Student: The target is a DUF6922 domain-containing protein from unclassified candidate division NC10.

Target sequence: MVGVRAALPVSLANDATFLFPEVDVRELDIHEDWKYILGRVLEYGTLESVRWAVGTYGTARIREFVLGRGLQVLSRKTVNYWALVLGLQDEECIQRFLKGPRNPFWPN

Starting nanobody: QVQLVESGGGLVQPGGSLRLSCAASGFIVIFAGMTWVRQAPGKGPEWIADIRNGDIDARDDSTKGRFTISRDNAKNTLYLQMTSLKPEDTALYYCTALGVWDYRRGKEKDYRGPGTQVTVSS

Predicted starting complex, target first:
């Protein structure tokens, strides 16, 4: 499968233009770029895009994203929503993030 | 290519005000997590505030509501309005951009500007 990209589905083409205006969406790989894709879909996506993401990645991978990279790139409102949906309210990192301003991860 | 350039720093007396700017190019600020961070000599970085999807999240305990983050989407520029400045605010202030697609590498990366110095002294 070398050189074969797992592309975004054609059914999301209109959303993809809005969600990823800075990239050629045909160059995105669902598996390699999953954190970037989730960051855009969970924050800005339509219900259709979100349903696709849940079906594609599963709740376990979305949970991993929200507990990790998601805390760096998602808004407080979006983290709060997904913590409720995924039952993460008792996670220490979630409580600290939602409780108020705190020192985030340092940039590269 | 992605670039962040801060400006607006300088020497100011205690009680003064400054407005810092962070001009971004190579990406669209509304799709990134944009933050202000400061670092005083001999200290670790201190997060000040960020803005993501219109939501503002700001540190309150060290700035006591004296600093306000904003952005101008048409100018692709992030701002930090600082008032009632104190000597303890002396630091290098820089902006960061989280979740930016690096077109040349085909992947997401985080970026940091070189910063602008703020010195609060009599």
């Amino acid at each position: 499968m070398v050189g074969v990209r797992a592309a975004l589905p054609v059914s999301l083409a209109n959303d993809a233009t809005f969600l990823f205006p800075e990239v050629d969406v045909r160059e995105l790989d669902i598996h390699e770029d999953w954190k970037y894709i989730l960051g855009r879909v969970l924050e800005y996506g339509t219900l259709e895009s979100v349903r696709w993401a849940v079906g594609t990645y599963g709740t376990a991978r979305i949970r991993e994203f929200v507990l990790g990279r998601g805390l760096q790139v998602l808004s407080r409102k979006t983290v709060n929503y997904w913590a409720l949906v995924l039952g993460l309210q008792d996670e220490e990192c979630i409580q600290r993030f939602l409780k108020g301003p705190r020192n985030p991860f340092w940039p590269n | 290519q992605v670039q962040l350039v801060e400006s607006g720093g300088g020497l100011v007396q205690p009680g003064g005000s400054l407005r810092l700017s962070c001009a971004a190019s190579g990406f669209i600020v509304i799709f990134a997590g944009m933050t202000w961070v400061r670092q005083a000599p001999g200290k670790g970085p201190e997060w000040i505030a960020d803005i993501r999807n219109g939501d503002i999240d700001a540190r309150d305990d060290s700035t006591k509501g004296r600093f306000t983050i904003s952005r101008d989407n048409a100018k692709n520029t992030l701002y930090l309005q600082m008032t009632s400045l104190k000597p303890e605010d002396t630091a290098l202030y820089y902006c960061t951009a989280l979740g930016v697609w690096d077109y040349r590498r085909g992947k997401e990366k985080d970026y940091r500007g070189p910063g602008t110095q703020v010195t609060v002294s009599s």

Tutor: Every structure and outcome here comes from computational prediction, not from measurement.

Student: Numbering sequentially along each chain, the binder's Phe31 in CDR1 rests against target Pro21, Arg40 and Tyr44. How does F31I change binding?

Tutor: It greatly boosts predicted binding, and this mutant becomes the parent. Ile31 keeps those partners, adds target Phe18 and Leu19, and makes a backbone hydrogen bond to Tyr44. The binder shifts, and its Arg52 gains a salt bridge to target Glu43. A medium-sized aliphatic side chain probably fits this largely hydrophobic patch better than a rigid ring.

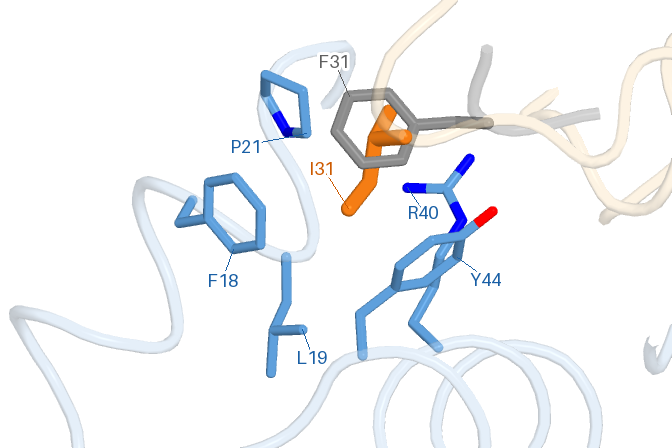
F31I beside target Phe18, Leu19, Pro21, Arg40 and Tyr44, with the old side chain gray, the new orange and the target blue. These views use one predicted model apiece and draw its polar contacts as dashes; the description keeps to bonds found in a majority of the models.

Student: Binder Arg52 in CDR2 pairs with target Glu43, and Asp110 in CDR3 with target Arg69. Do R52K and D110G make a better or worse binder?

Tutor: A far worse one, by prediction. No reliable binding arrangement emerges, so new contacts are unknown. Glycine cannot form a salt bridge and lysine offers fewer hydrogen bonds than arginine, so either edit could be responsible.

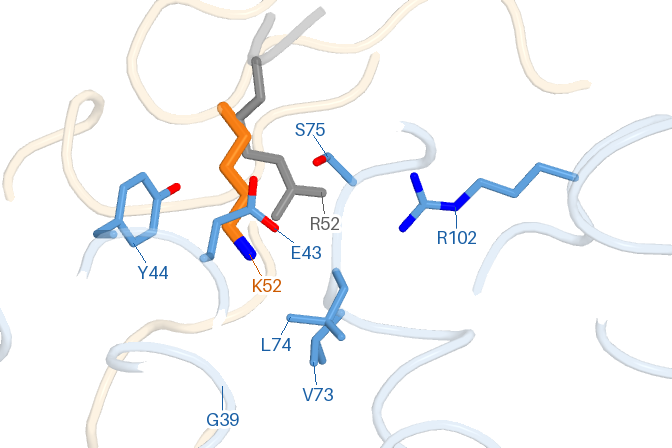
R52K overlaid on the parent's pose, near target Glu43, Val73, Leu74 and Ser75.

Student: In CDR3, Trp101 touches target Glu22, Val23, Leu28, Asp33 and Tyr36, while Tyr103 grazes target Glu27. Do W101Y and Y103R disrupt association?

Tutor: No, predicted association is promoted, and both edits join the parent. Tyr101 keeps all those partners except Asp33, and Arg103 hydrogen-bonds to the backbone of target Glu22. A positive charge may suit this acidic stretch, though the two edits' effects cannot be separated.

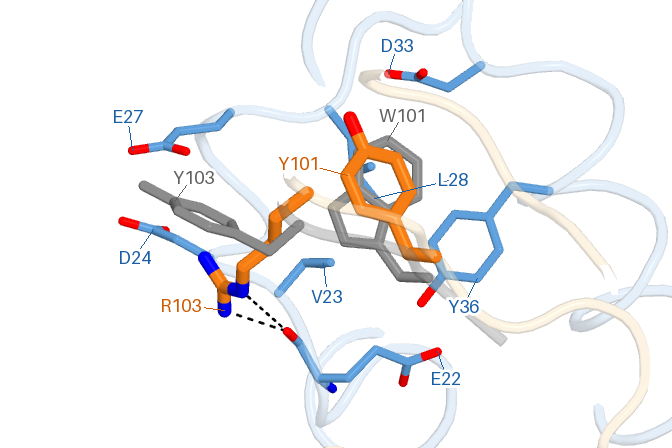
W101Y and Y103R near target Glu22, Val23, Glu27, Leu28 and Tyr36.

Student: Binder Ile31 sits in its hydrophobic patch, and Asp57 in CDR2 forms a salt bridge with target Arg76. How is binding affected by I31V with D57Y?

Tutor: Negatively, the prediction says. Val31 loses target Leu19, while Tyr57 lies against target Arg76, Gly100 and Pro101 without the charge pairing. The binder also moves, breaking its Arg52 bridge to target Glu43. These losses may together outweigh the new packing.

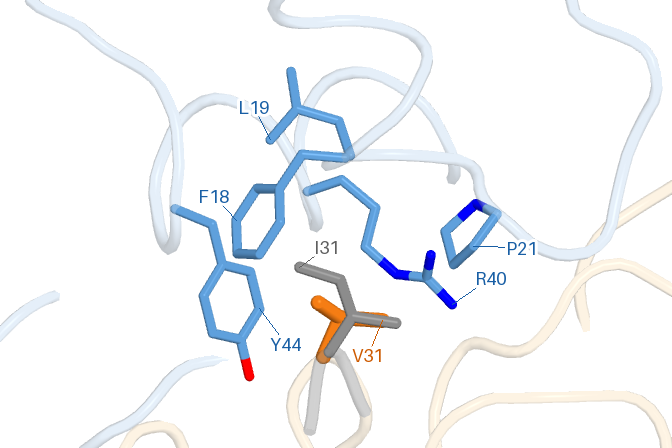
I31V among target Phe18, Leu19, Pro21, Arg40 and Tyr44.

Student: In CDR3, Gly99 has a backbone hydrogen bond to target Arg40, and Tyr101 contacts target Glu22, Val23, Leu28 and Tyr36. What do G99L and Y101R do to binding?

Tutor: They severely erode modelled binding. The binder repositions, and neither new residue holds a stable contact. The loop may need glycine's small size or flexibility, but this pair alone cannot show that.

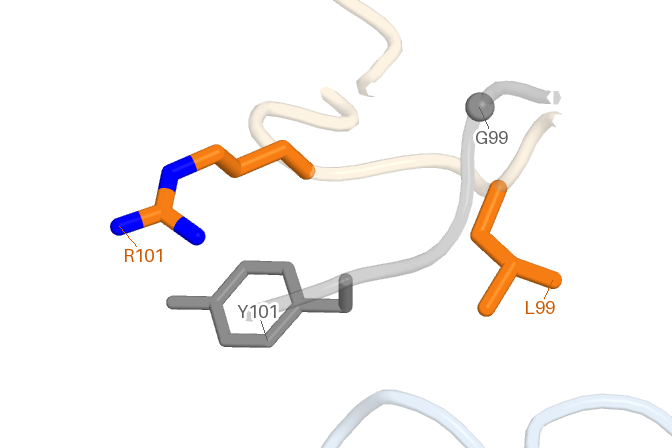
G99L and Y101R, with the parent overlaid on the mutant's pose.

Student: Binder Arg52 pairs with target Glu43, Arg59 in CDR2 touches target Pro101, and Leu98 in CDR3 touches target Val73. Is the binder better or worse with R52K, R59L and L98D?

Tutor: Much worse in the prediction, with no dependable placement on the target. Lysine is again a suspect, but a charged aspartate beside hydrophobic Val73 could also be costly.

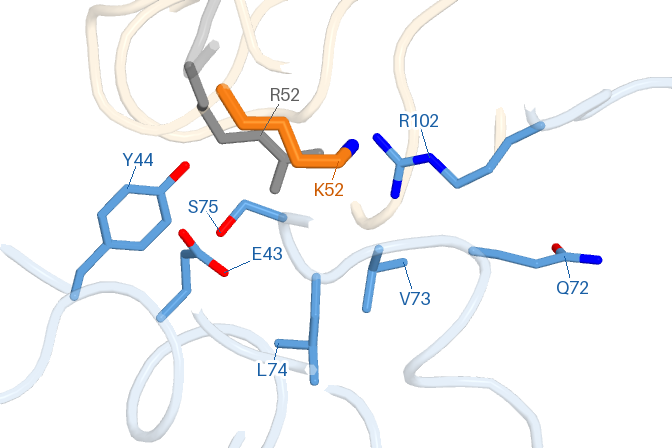
R52K near target Glu43, Val73, Ser75 and Arg102.

Student: Ile30 in CDR1 only brushes target Tyr44, and binder Leu98 leans on target Val73. Do I30G and L98A disrupt association?

Tutor: No, predicted association is essentially unaffected, and the parent stays. Gly30 still brushes Tyr44 and Ala98 still reaches Val73, suggesting that neither large side chain contributes much.

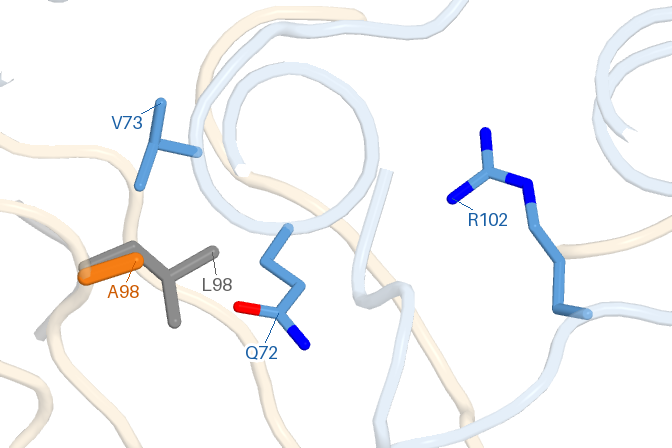
L98A beside target Gln72, Val73 and Arg102.

Student: Ile28 in CDR1 touches target Pro21, while binder Arg52 and Asp110 pair with target Glu43 and Arg69. How do I28V, R52Y and D110V affect binding?

Tutor: Very negatively, as computed. Val28 retains Pro21 and Tyr52 still lies against Glu43, but Val110 only skims target Phe105 and Asn108. Both salt bridges vanish, which plausibly explains the drop.

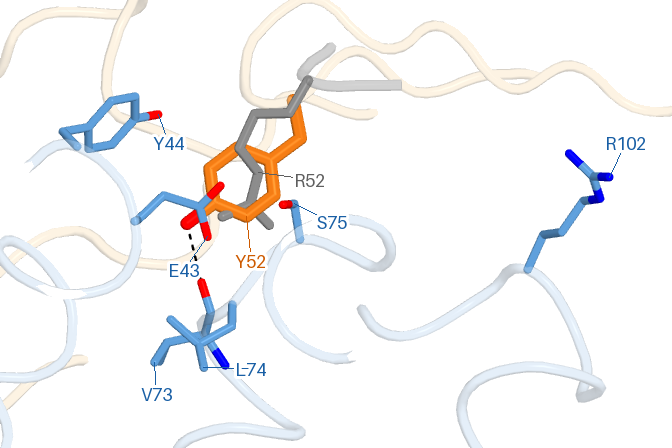
R52Y near target Glu43, Val73, Leu74 and Ser75.

Student: Binder Ile31 contacts target Phe18, Leu19, Pro21, Arg40 and Tyr44. How does the reversal I31F change binding in this parent?

Tutor: It sharply erodes predicted binding. Phe31 loses Phe18, Leu19 and the backbone bond to Tyr44, and the binder shifts, separating its Arg52 from target Glu43. This supports the idea that the ring fits poorly.

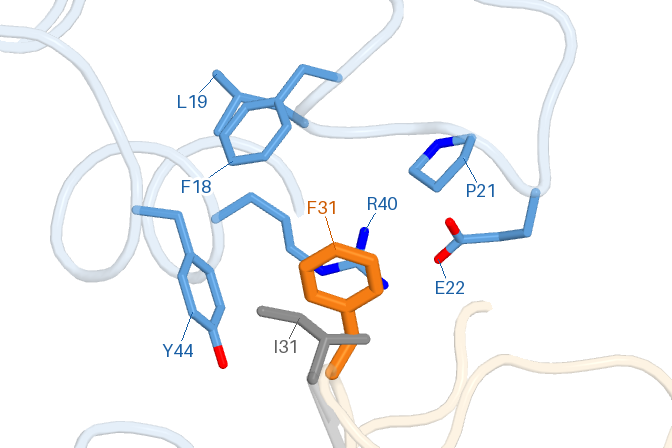
I31F near target Phe18, Leu19, Pro21 and Tyr44, with the parent overlaid on the mutant's pose.

Student: Lys109 in CDR3 makes only glancing contact with target Arg69. Does K109E give a better or worse binder?

Tutor: A worse one is predicted. Glu109 forms no salt bridge with Arg69 despite the opposite charge, and binder Tyr101 loses target Leu28. The contacts don't clearly explain this result.

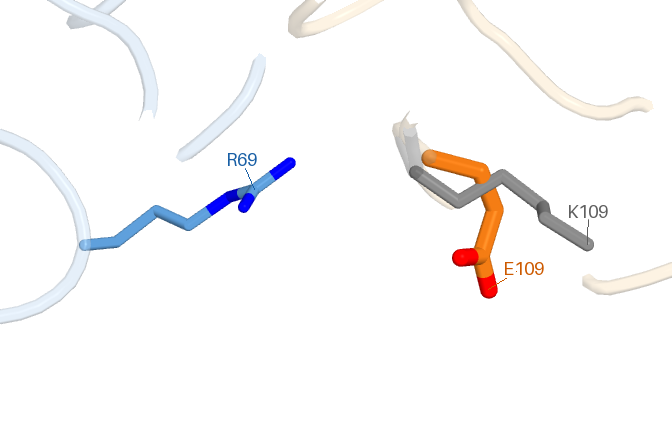
K109E beside target Arg69.

Student: Binder Ile28 and Ile31 share target Pro21, and Val100 in CDR3 touches target Glu22. Do I28P, I31F and V100I disrupt association?

Tutor: Yes, modelled association is disrupted. Pro28 keeps Pro21, but Phe31 loses target Leu19 and the backbone bond to target Tyr44, and Ile100 has no lasting contact. Phe31 is a likely contributor, given its effect alone.

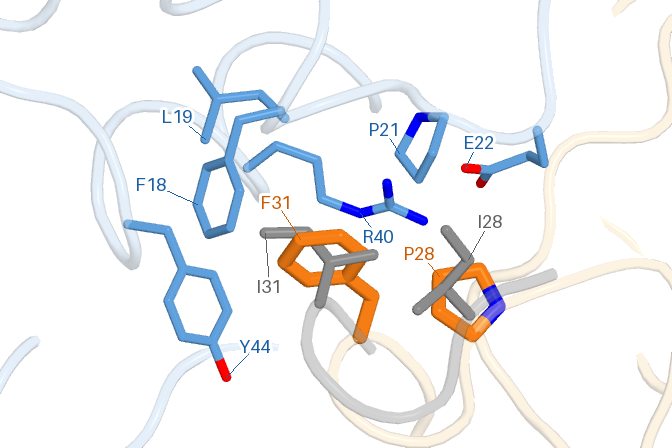
I28P and I31F near target Phe18, Leu19, Pro21, Glu22 and Tyr44.

Student: Gly33 in CDR1 hardly reaches target Tyr44. How is binding affected by G33Q?

Tutor: Negatively, by a large predicted margin. Gln33 reaches target Val73, but binder Ile31 loses its backbone bond to Tyr44. Glutamine may be too long or too polar for this space.

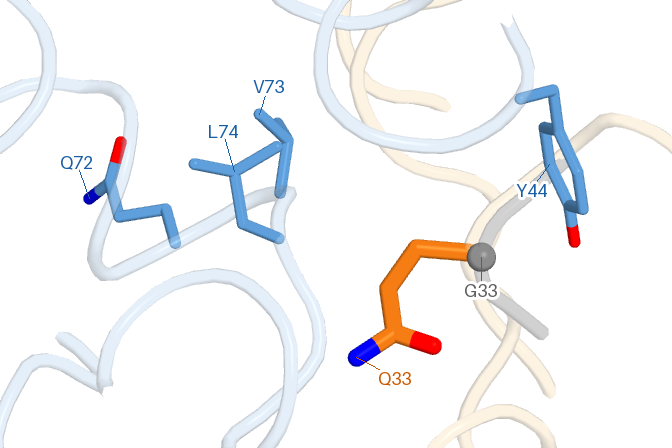
G33Q among target Tyr44, Gln72, Val73 and Leu74.

Student: Binder Asp57 and Asp110 pair with target Arg76 and Arg69, and binder Arg59 rests on target Pro101. Explain how D57W, R59Y and D110W change binding.

Tutor: They greatly erode expected binding, leaving no trustworthy picture of the complex. Removing two acidic partners of target arginines while adding three bulky aromatics probably spoils both charge and shape matching.

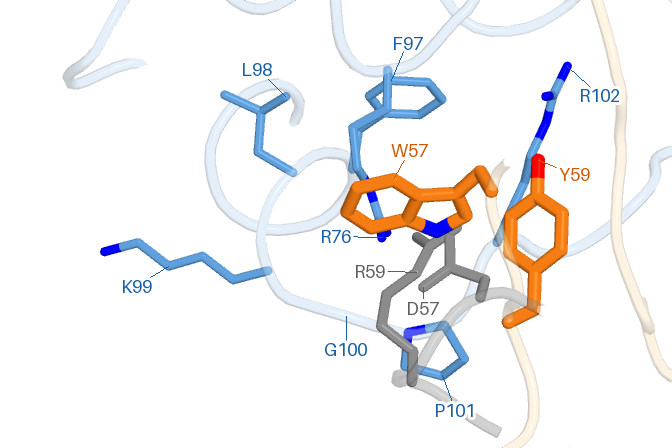
D57W and R59Y overlaid on the parent's pose, near target Arg76, Gly100, Pro101 and Arg102.

Student: Binder Arg59 touches target Pro101, and binder Tyr101 lies across target Glu22, Val23, Leu28 and Tyr36. Do R59Q and Y101R make the binder better or worse?

Tutor: Neither; it is predicted to stay comparable, so the parent is kept. Gln59 retains Pro101. Arg101 keeps Val23 and Tyr36 and gains a salt bridge to target Asp33, perhaps offsetting lost packing. Since arginine can be tolerated here, suspicion for the earlier G99L and Y101R result leans toward G99L.

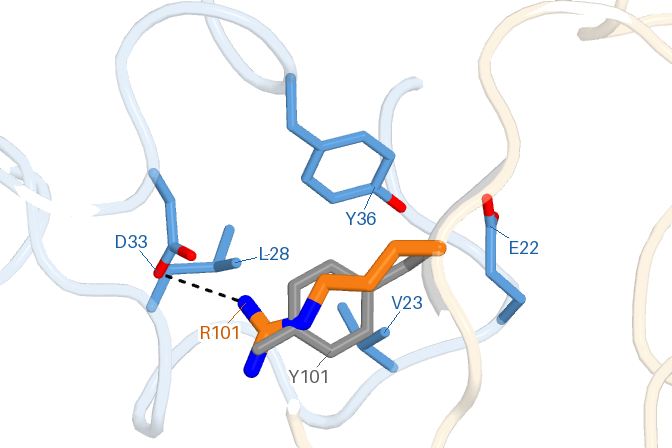
Y101R near target Glu22, Val23, Leu28, Asp33 and Tyr36.

Student: Binder Ile30 and Gly33 both graze target Tyr44, and binder Leu98 meets target Val73. Do I30G, G33A and L98A disrupt association?

Tutor: No, computed association is promoted, and this mutant becomes the parent. Gly30 makes a backbone hydrogen bond to Tyr44, and Ala33 settles against Val73 as Ala98 eases away. Binder Arg52 gains hydrogen bonds to the backbone of target Leu71 and Gln72, although binder Ile31 loses target Phe18 and Leu19. Because I30G with L98A was neutral, G33A makes the difference in this combination. Its methyl group probably fills a space too tight for glutamine.

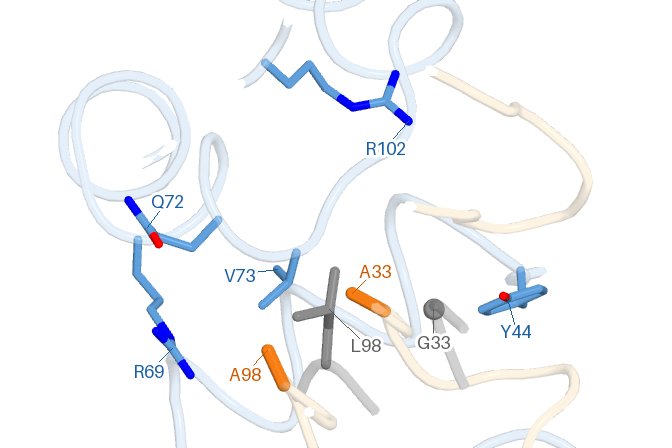
G33A and L98A near target Tyr44, Arg69, Gln72 and Val73.

Student: Binder Ile31 now touches target Pro21, Arg40 and Tyr44. In CDR2, Asn53 hydrogen-bonds to target Glu43, and Asp57 pairs with target Arg76. How is binding affected by I31L, N53G and D57S?

Tutor: It isn't, really, according to the prediction, and the parent stays. Leu31 keeps the same three partners, Gly53 only skims Glu43 and Tyr44, and Ser57 touches target Arg102 but loses the salt bridge. Leucine seems an adequate substitute, and the lost polar contacts may be dispensable or compensated.

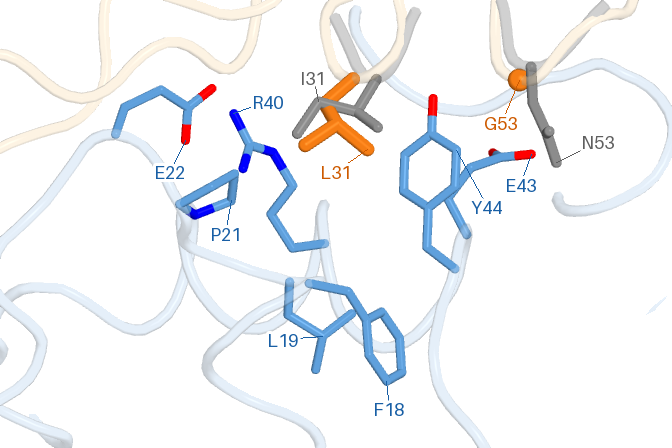
I31L and N53G near target Pro21, Arg40, Glu43 and Tyr44.

Student: Which design ranks best overall?

Tutor: The one carrying I30G, F31I, G33A, L98A, W101Y and Y103R. It is predicted to bind far better than the start, with a confidently modelled interface.

Its sequence: QVQLVESGGGLVQPGGSLRLSCAASGFIVGIAAMTWVRQAPGKGPEWIADIRNGDIDARDDSTKGRFTISRDNAKNTLYLQMTSLKPEDTALYYCTAAGVYDRRRGKEKDYRGPGTQVTVSS

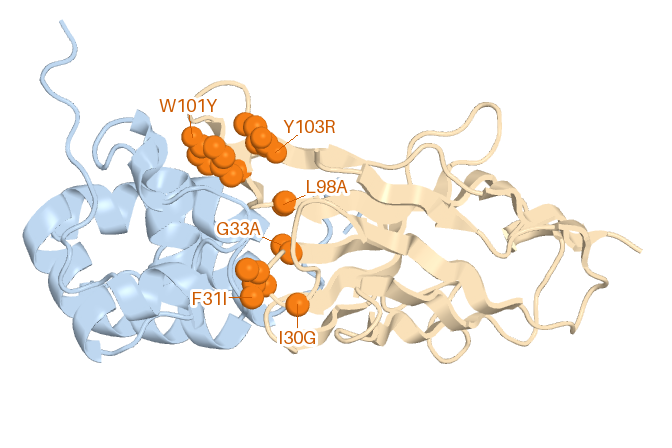
The final complex, with the target pale blue, the binder pale orange and side chains that differ from the start as orange spheres.

Student: What does this target want from a binder?

Tutor: In CDR1, the predictions favor a medium-sized aliphatic residue at 31, isoleucine or perhaps leucine, against target Pro21, Arg40 and Tyr44. They also favor a small alanine at 33 against target Val73.

In CDR2, they favor keeping Arg52, which bonds to the target backbone at Leu71, Gln72 and Leu74. Binder Asp50, Asp55 and Asp57 complement target Arg76 and Arg102, though Asp57 can be replaced in at least one combination. Framework Trp47 covers the target from Pro101 to Phe105.

In CDR3, they favor Gly99 by target Arg40, Tyr101 against target Val23, Leu28 and Tyr36 with Arg103 alongside, and acidic Glu108 and Asp110 facing target Arg69. Binder positions 30 and 98 can be small.

The clearest things to avoid in the binder are Phe31, Gln33 and Glu109, each predicted to weaken binding on its own. Every mutant replacing Arg52, Gly99 or Asp110 also ranks far worse, though always alongside other edits.